Mutating a minibinder against a Polaromonas DUF4402 protein

The target was a DUF4402 domain-containing protein from an unclassified Polaromonas, possibly a single domain of it.

Target sequence: MKTLRLLSALACAAAIASTGWAQTLGANQALAFGSFAPGASSGTVTISAAGARSSGGGVFLVPSGAGSAASYTVSGTSSATYAITLPSNGVVVLTSGPNSMAVNTFTSNPGGTGLIGGGGTQTLTVGATLTVGSNQATGSYSGSFDVMVEYN

Starting binder sequence: MSREERRRRLRREAEEAAEYFRRKYADRGARVELRLEDDVAEIYVYTDEGELIKMRALHDVPAELLRR

Here is the predicted structure of the unmutated complex.
């Protein structure tokens, strides 16, 4: 089980312990597209919010190089709702040297608005679609994205 | 890019995001807390009364493009 990584034991604990500590966005798993090969035509690699990986067009998935959806444990007061904000299209790019691939069409489960369960948590997962150009240059690509949660 | 290099980039981006929120919510006395892990930075924004108003997670996103 992944420990909720609030290093609040140092900084957050001082602030949260004095006022409240129930609300967190603990990351469990990164969004990763895994390993794949390009083709002569452009294509896509999609990670669904459920964690399923698929390809479209001129992309060949490498089975041993699986990806993952991002996963978070959203903690809060039972029955509280929260708004979820994902990156807009055109914001997130993965790079390897001078080469890039766009990440768009972010999805989440739950979508739009979440609801904290009776146990004080809800699992939030995030997927997205990577655009792979024709004959995309090989290499290790990386970038970053953010997810924002606002309690109502 | 190596794992260590990705981690350093994530830290830098997280610190920039935190600074943005400090300025954006400065008139409300907001405090920003940052938690850094290997592949994720968690950012929490509190009011001067200690109420959490925003949480963000900034993740490193890898992809490996191999030869056919």
């Amino acid at each position: 089980m992944k420990t909720l990584r609030l290093l609040s034991a140092l900084a957050c604990a001082a602030a949260i312990a004095s006022t409240g500590w129930a609300q967190t966005l603990g990351a469990n798993q990164a969004l990763a597209f895994g390993s794949f090969a390009p083709g002569a035509s452009s294509g896509t690699v999609t990670i669904s919010a459920a964690g399923a990986r698929s390809s479209g067009g001129g992309v060949f998935l490498v089975p041993s190089g699986a990806g993952s959806a991002a996963s978070y444990t959203v903690s809060g007061t039972s029955s509280a709702t929260y708004a979820i904000t994902l990156p807009s299209n055109g914001v997130v790019v993965l790079t390897s040297g001078p080469n890039s691939m766009a990440v768009n069409t972010f999805t989440s489960n739950p979508g739009g608005t979440g609801l904290i369960g009776g146990g004080g948590t809800q699992t939030l997962t995030v997927g997205a679609t990577l655009t792979v150009g024709s004959n995309q240059a090989t290499g290790s690509y990386s970038g970053s994205f953010d997810v924002m949660v606002e309690y109502n | 890019m190596s794992r260590e290099e990705r981690r350093r980039r994530l830290r830098r981006e997280a610190e920039e995001a935190a600074e943005y929120f400090r300025r954006k919510y400065a008139d409300r006395g907001a405090r920003v807390e940052l938690r850094l892990e290997d592949d994720v930075a968690e950012i929490y924004v509190y009011t001067d009364e200690g109420e959490l108003i925003k949480m963000r997670a900034l993740h490193d996103v890898p992809a490996e493009l191999l030869r056919r």

Every structure and effect described here came from computational prediction, and none was measured.

1. With D60E, predicted binding was unaffected. The binder's Asp60, on its third strand, had only grazed the target's Ala30, Leu31, Ser142 and Gly143. The longer glutamate packed against Ser142, while the binder's Arg9 lost its hydrogen bonds to Ser142 and the Gly143 backbone. The gain and loss may have cancelled, and the starting design remained the reference.

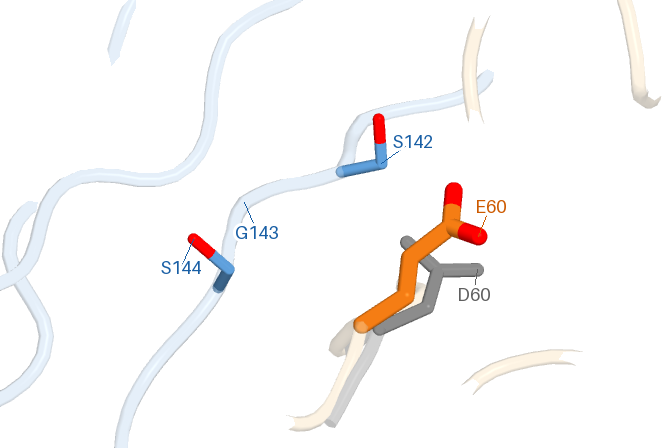
D60E near target Ser142, Gly143 and Ser144, with the old side chain in gray, the new one in orange and target residues in blue. Dashes in these pictures mark polar contacts in a single prediction; the text goes by what most predictions agree on, which may be fewer bonds.

2. According to the prediction, M55V left binding about where it was. On the binder's third strand, Met55 had packed against the target's Thr24, Leu25, Val149 and Tyr151. The shorter valine packed only against Leu25 but kept the backbone hydrogen bond to Val149, and the binder's Ile53 gained one to Tyr151. Backbone pairing seemed to matter more here than side-chain reach. The mutation was not kept.

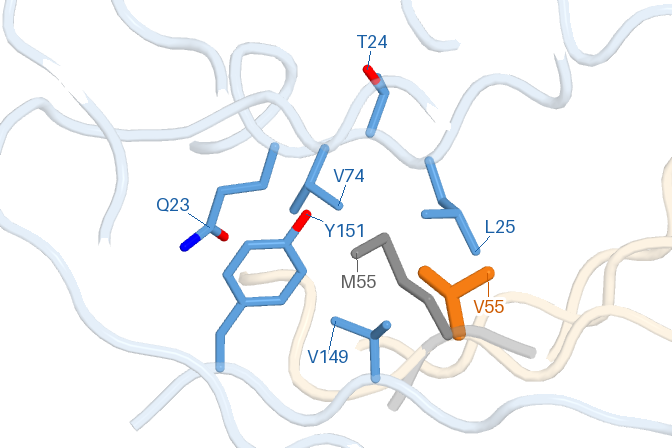
M55V with target Gln23, Thr24, Leu25, Val74, Val149 and Tyr151.

3. The next variant, M55I, was predicted to bind about as strongly as the reference. Isoleucine retained methionine's packing on target Thr24, Leu25 and Tyr151, and the backbone bond to Val149. Although it covered more of the patch than valine, it did no better, suggesting a tolerant hydrophobic site. Met55 stayed.

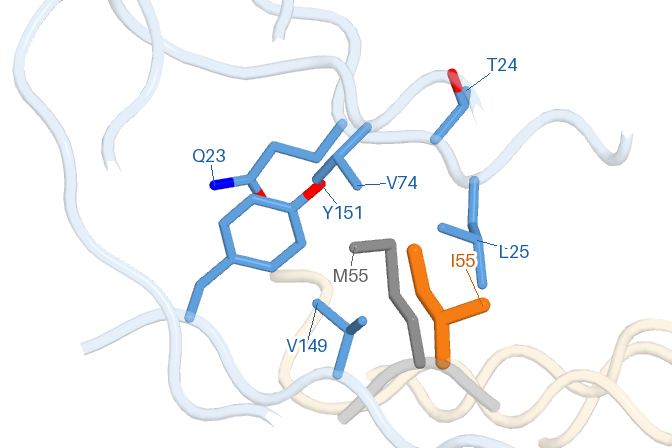
M55I among target Gln23, Thr24, Leu25, Val74, Val149 and Tyr151.

4. When Y44F was tried, modelled binding held steady. Tyr44, on the binder's second strand, had packed on target Thr24 and hydrogen-bonded to the Leu25 backbone. Phenylalanine, lacking the hydroxyl, merely brushed Leu25. Those contacts appeared dispensable, but removing them brought no advantage, so tyrosine remained.

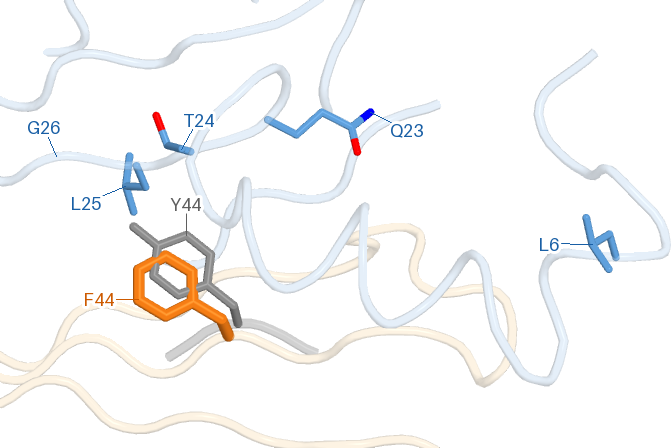
Y44F with target Leu6, Gln23, Thr24, Leu25 and Gly26.

5. The R67K variant's predicted grip was no tighter or looser than before. In the binder's tail, arginine and lysine alike made only glancing contact with target Ala37 and Thr138. Exchanging positive charges at the fringe probably gave the target little to distinguish, and the reference stood.

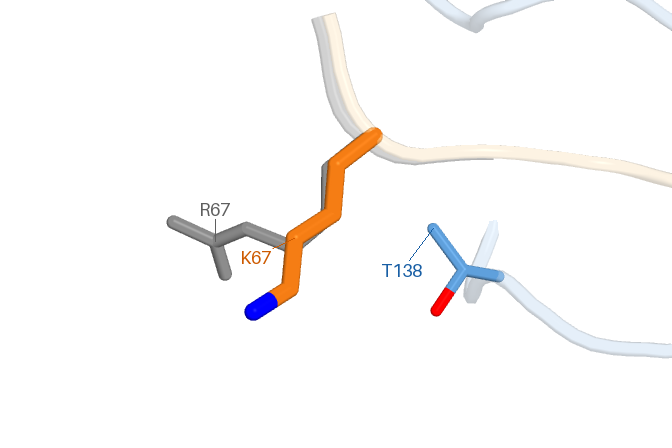
R67K beside target Thr138.

6. For E37L, computed affinity was similar to that of the reference. Glu37, in a binder loop, had been in faint contact with target Arg5, and leucine found no lasting partner. Opposite charges can attract, but this pair apparently contributed little. The mutation was set aside.

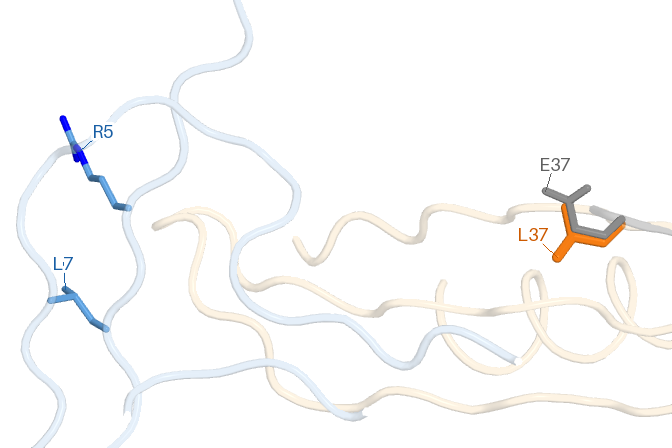
E37L with target Arg5 and Leu7.

7. As for L66I, predicted binding was essentially unchanged. At the end of the binder's third strand, Leu66 had packed on target Ser35, whereas isoleucine leaned on Val62. Both formed the backbone hydrogen bond to Phe36. This looked like an even trade of packing partners, and Leu66 was retained.

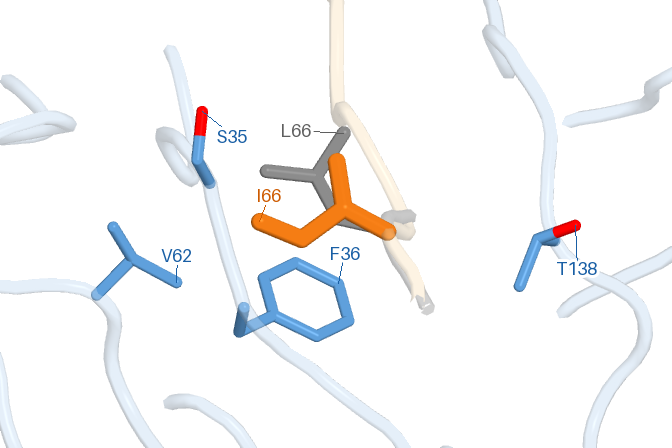
L66I with target Ser35, Phe36, Val62 and Thr138.

8. In the prediction, E64M made little difference to binding. Glu64, on the binder's third strand, had hydrogen-bonded to target Ser140. Methionine gave that up but preserved the packing on Ser35 and Ser140 and the backbone bonds to Gly34 and Phe36. The charge therefore seemed optional while the strand stayed paired. The reference did not change.

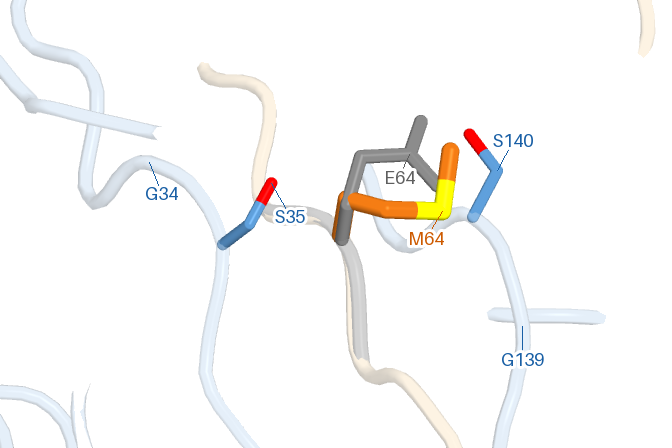
E64M with target Gly34, Ser35, Gly139 and Ser140.

9. The variant carrying E13L was predicted to bind more weakly than the reference. Glu13 had reached from the binder's first helix to hydrogen-bond with target Ser144, something a leucine side chain cannot do. That bond may have helped hold the helix against the target, but the variant could not be placed reliably, so the explanation remained tentative. Glu13 stayed.

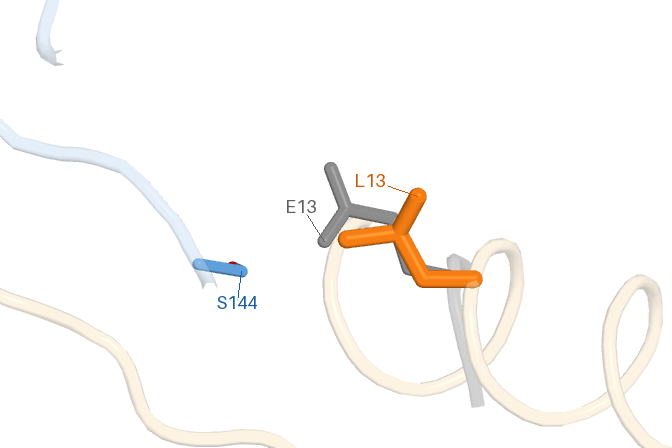
E13L with target Ser144.

10. On trying E49Q, modelled binding stayed level. Neither glutamate nor glutamine in this binder loop made persistent contact with the target, which probably explained why removing the charge mattered so little. The mutation was not adopted.

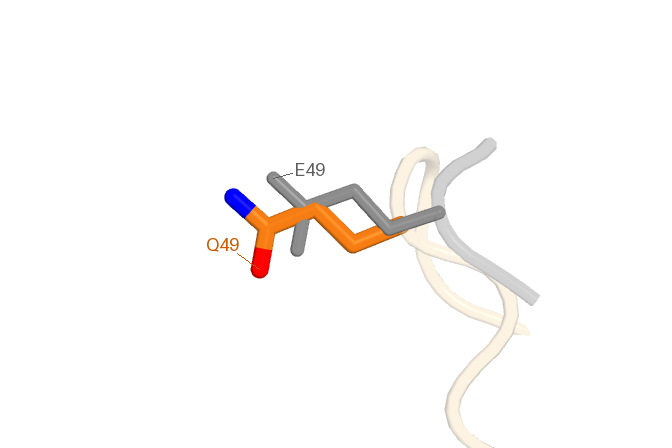
E49Q, with no target residue close enough to be drawn.

11. With K54H, the computed hold on the target was much as before. Lys54, on the binder's third strand, had packed on target Met148 and Glu150 and formed a salt bridge with the latter. Histidine kept the packing and replaced the salt bridge with a hydrogen bond. A polar partner for Glu150 seemed sufficient, though no better, and lysine remained.

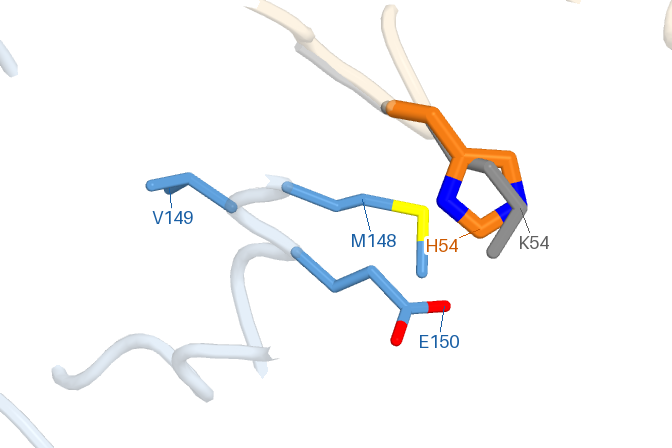
K54H with target Met148, Val149 and Glu150.

12. For P62L, predicted affinity was far higher than that of the reference. Pro62, within the binder's third strand, had packed on target Ala32 and made a backbone hydrogen bond to Phe33. Leucine kept that bond, added a backbone bond to Leu31 and packed on Ser142 instead, while the binder's Val61 lost its packing on Gly143. Proline has no backbone NH to donate, so replacing it probably filled a gap in the pairing between strands. The new side-chain packing may also have helped. This variant became the reference.

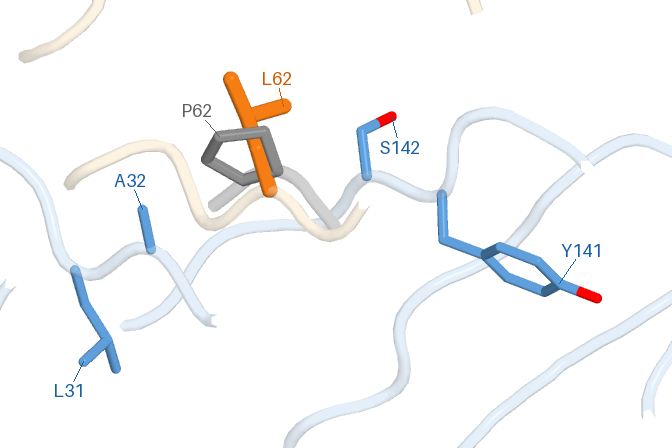
P62L with target Leu31, Ala32, Tyr141 and Ser142.

13. With L58I, predicted binding improved. The binder's Leu58 had packed on target Asp146, yet isoleucine only skimmed Ser144, Phe145 and Asp146, so the contacts did not explain the gain. Side chains branched at the beta carbon favor extended backbones, and isoleucine may have steadied this part of the third strand. L58I was carried forward with P62L.

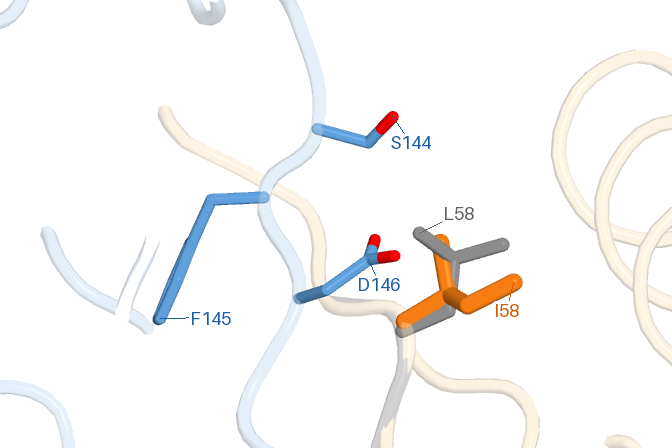
L58I with target Ser144, Phe145 and Asp146.

14. According to the prediction, R35E and H59L together decreased binding sharply. In the reference, Arg35 on the binder's first strand had no stable target contact. His59, on the third, packed against target Ala30, Tyr72 and Phe145, hydrogen-bonded to Tyr72 and paired with the Phe145 backbone. Leucine could not supply the side-chain bond, making it a plausible cause, but the charge reversal could have disturbed the binder itself. With no trustworthy bound structure and neither mutation tested alone, the cause stayed unresolved. Both were discarded.

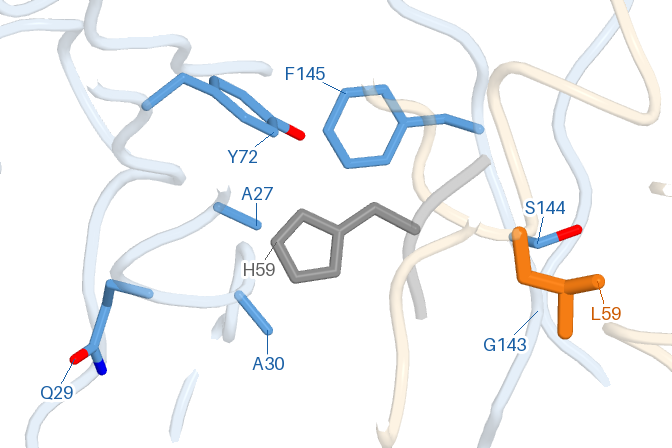
H59L, with the variant laid onto the earlier design's pose, near target Ala27, Gln29, Ala30, Tyr72, Gly143, Ser144 and Phe145.

15. The variant combining Y44W and L65V was predicted to bind far more weakly than the reference. At binder position 44, tryptophan lost tyrosine's bond to the target's Leu25 backbone and scarcely met Thr24. At position 65, on the third strand, valine still touched leucine's target partners, including Phe36, Pro38, Met101 and Tyr141. Elsewhere, the binder's Met55 and Ala57 lost packing on Tyr151 and Leu25, respectively, while Ile53 and Leu66 gained contacts. Since Y44F had been tolerated, the missing hydroxyl alone seemed an unlikely cause. Tryptophan may have been too bulky, or valine too short to fill its pocket. Their effects could not be separated, and neither was kept.

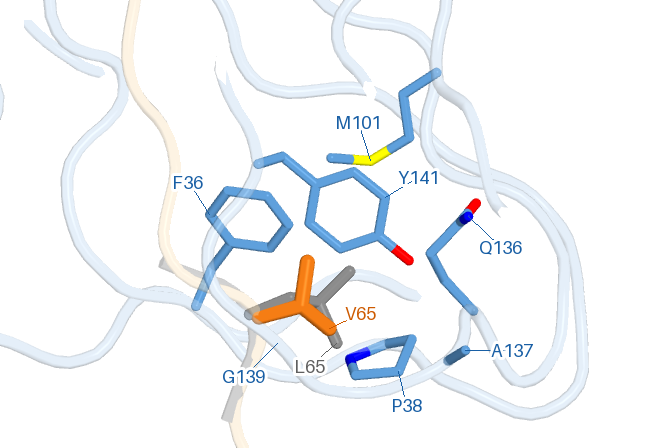
L65V with target Phe36, Pro38, Met101, Gln136, Ala137, Gly139 and Tyr141.

16. When L52P was tried, modelled binding dropped. Leu52, in the loop leading into the binder's third strand, had packed on target Gln23 and Tyr151. Proline reached only Gln23, which the binder's Met55 now also touched. Losing contact with the aromatic ring, or constraining the entrance to the strand, could have accounted for the decline. Leu52 stayed.

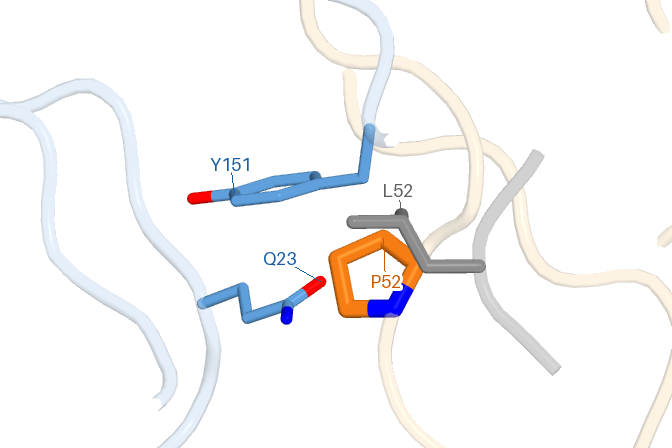
L52P with target Gln23 and Tyr151.

17. The I53K variant's predicted grip was looser than before. Ile53, at the start of the binder's third strand, had hardly touched target Glu150. Lysine gained hydrogen bonds to the Tyr151 backbone, while the binder's Ala57 lost packing on Leu25 and Tyr72. These contacts offered no clear explanation, and isoleucine may simply have supported the strand or the binder's fold better. The mutation was dropped.

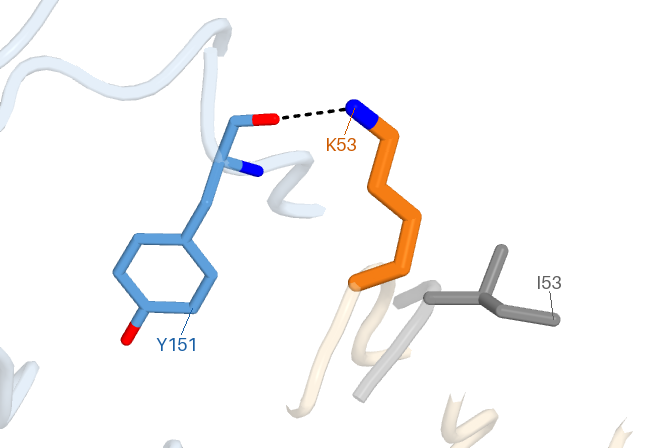
I53K with target Tyr151.

18. For E42I together with R56Y, computed affinity was higher than that of the reference. On the binder's second strand, Glu42 had hydrogen-bonded to the target's Ala27 backbone, whereas isoleucine packed on Leu25. On the third, Arg56 had formed a salt bridge with target Asp146, whereas tyrosine hydrogen-bonded to it and packed on both Asp146 and Met148. The binder's Ala57 again lost packing on Leu25 and Tyr72, so that loss was compatible with a better outcome. Covering the target's hydrophobic side chains plausibly helped, though neither mutation could be credited alone. Both were kept.

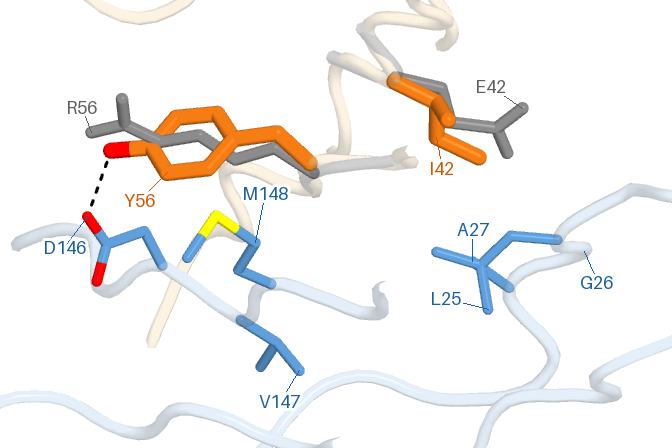
R56Y and E42I with target Leu25, Gly26, Ala27, Asp146, Val147 and Met148.

The best design overall carried E42I, R56Y, L58I and P62L. It was predicted to bind far better than the starting design, with a confidently modelled interface.

Final binder sequence: MSREERRRRLRREAEEAAEYFRRKYADRGARVELRLEDDVAIIYVYTDEGELIKMYAIHDVLAELLRR

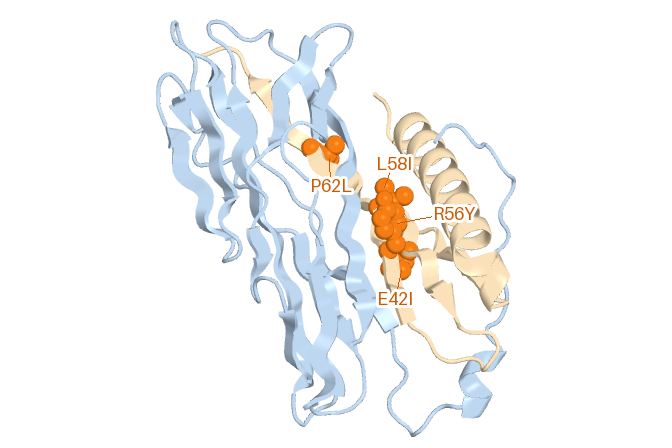
The whole final complex, with the target in pale blue, the binder in pale orange and the side chains that differ from the start as orange spheres.

Above all, the predictions favored a long binder strand pairing backbone to backbone with the target. Binder residues 53, 55, 57, 59, 61, 63 and 65 ran along the target's Gly139 to Tyr151 strand, while 62, 64 and 66 paired with its Leu31 to Phe36 stretch. The clearest gain came from leucine in place of proline at 62, probably because it freed a backbone donor. Isoleucine was preferred to leucine at 58 and to lysine at 53.

For binder side chains, the predictions favored a hydrophobic residue at 55 and leucine at 52, both near target Tyr151, and Ile42 together with Tyr56 to cover target Leu25 and Met148. Binder Val61, never varied, and Leu65 occupied largely hydrophobic sites around target Phe33 and Phe36. The polar residues that seemed worth keeping were the binder's Glu13, facing target Ser144, and, less certainly, His59, facing Tyr72. Binder positions 37, 49, 54, 60, 64, 66 and 67 tolerated the substitutions tried, as did 44 for phenylalanine. The predictions argued against proline at 52 or 62, leucine at 13, lysine at 53, and the pairs R35E with H59L and Y44W with L65V.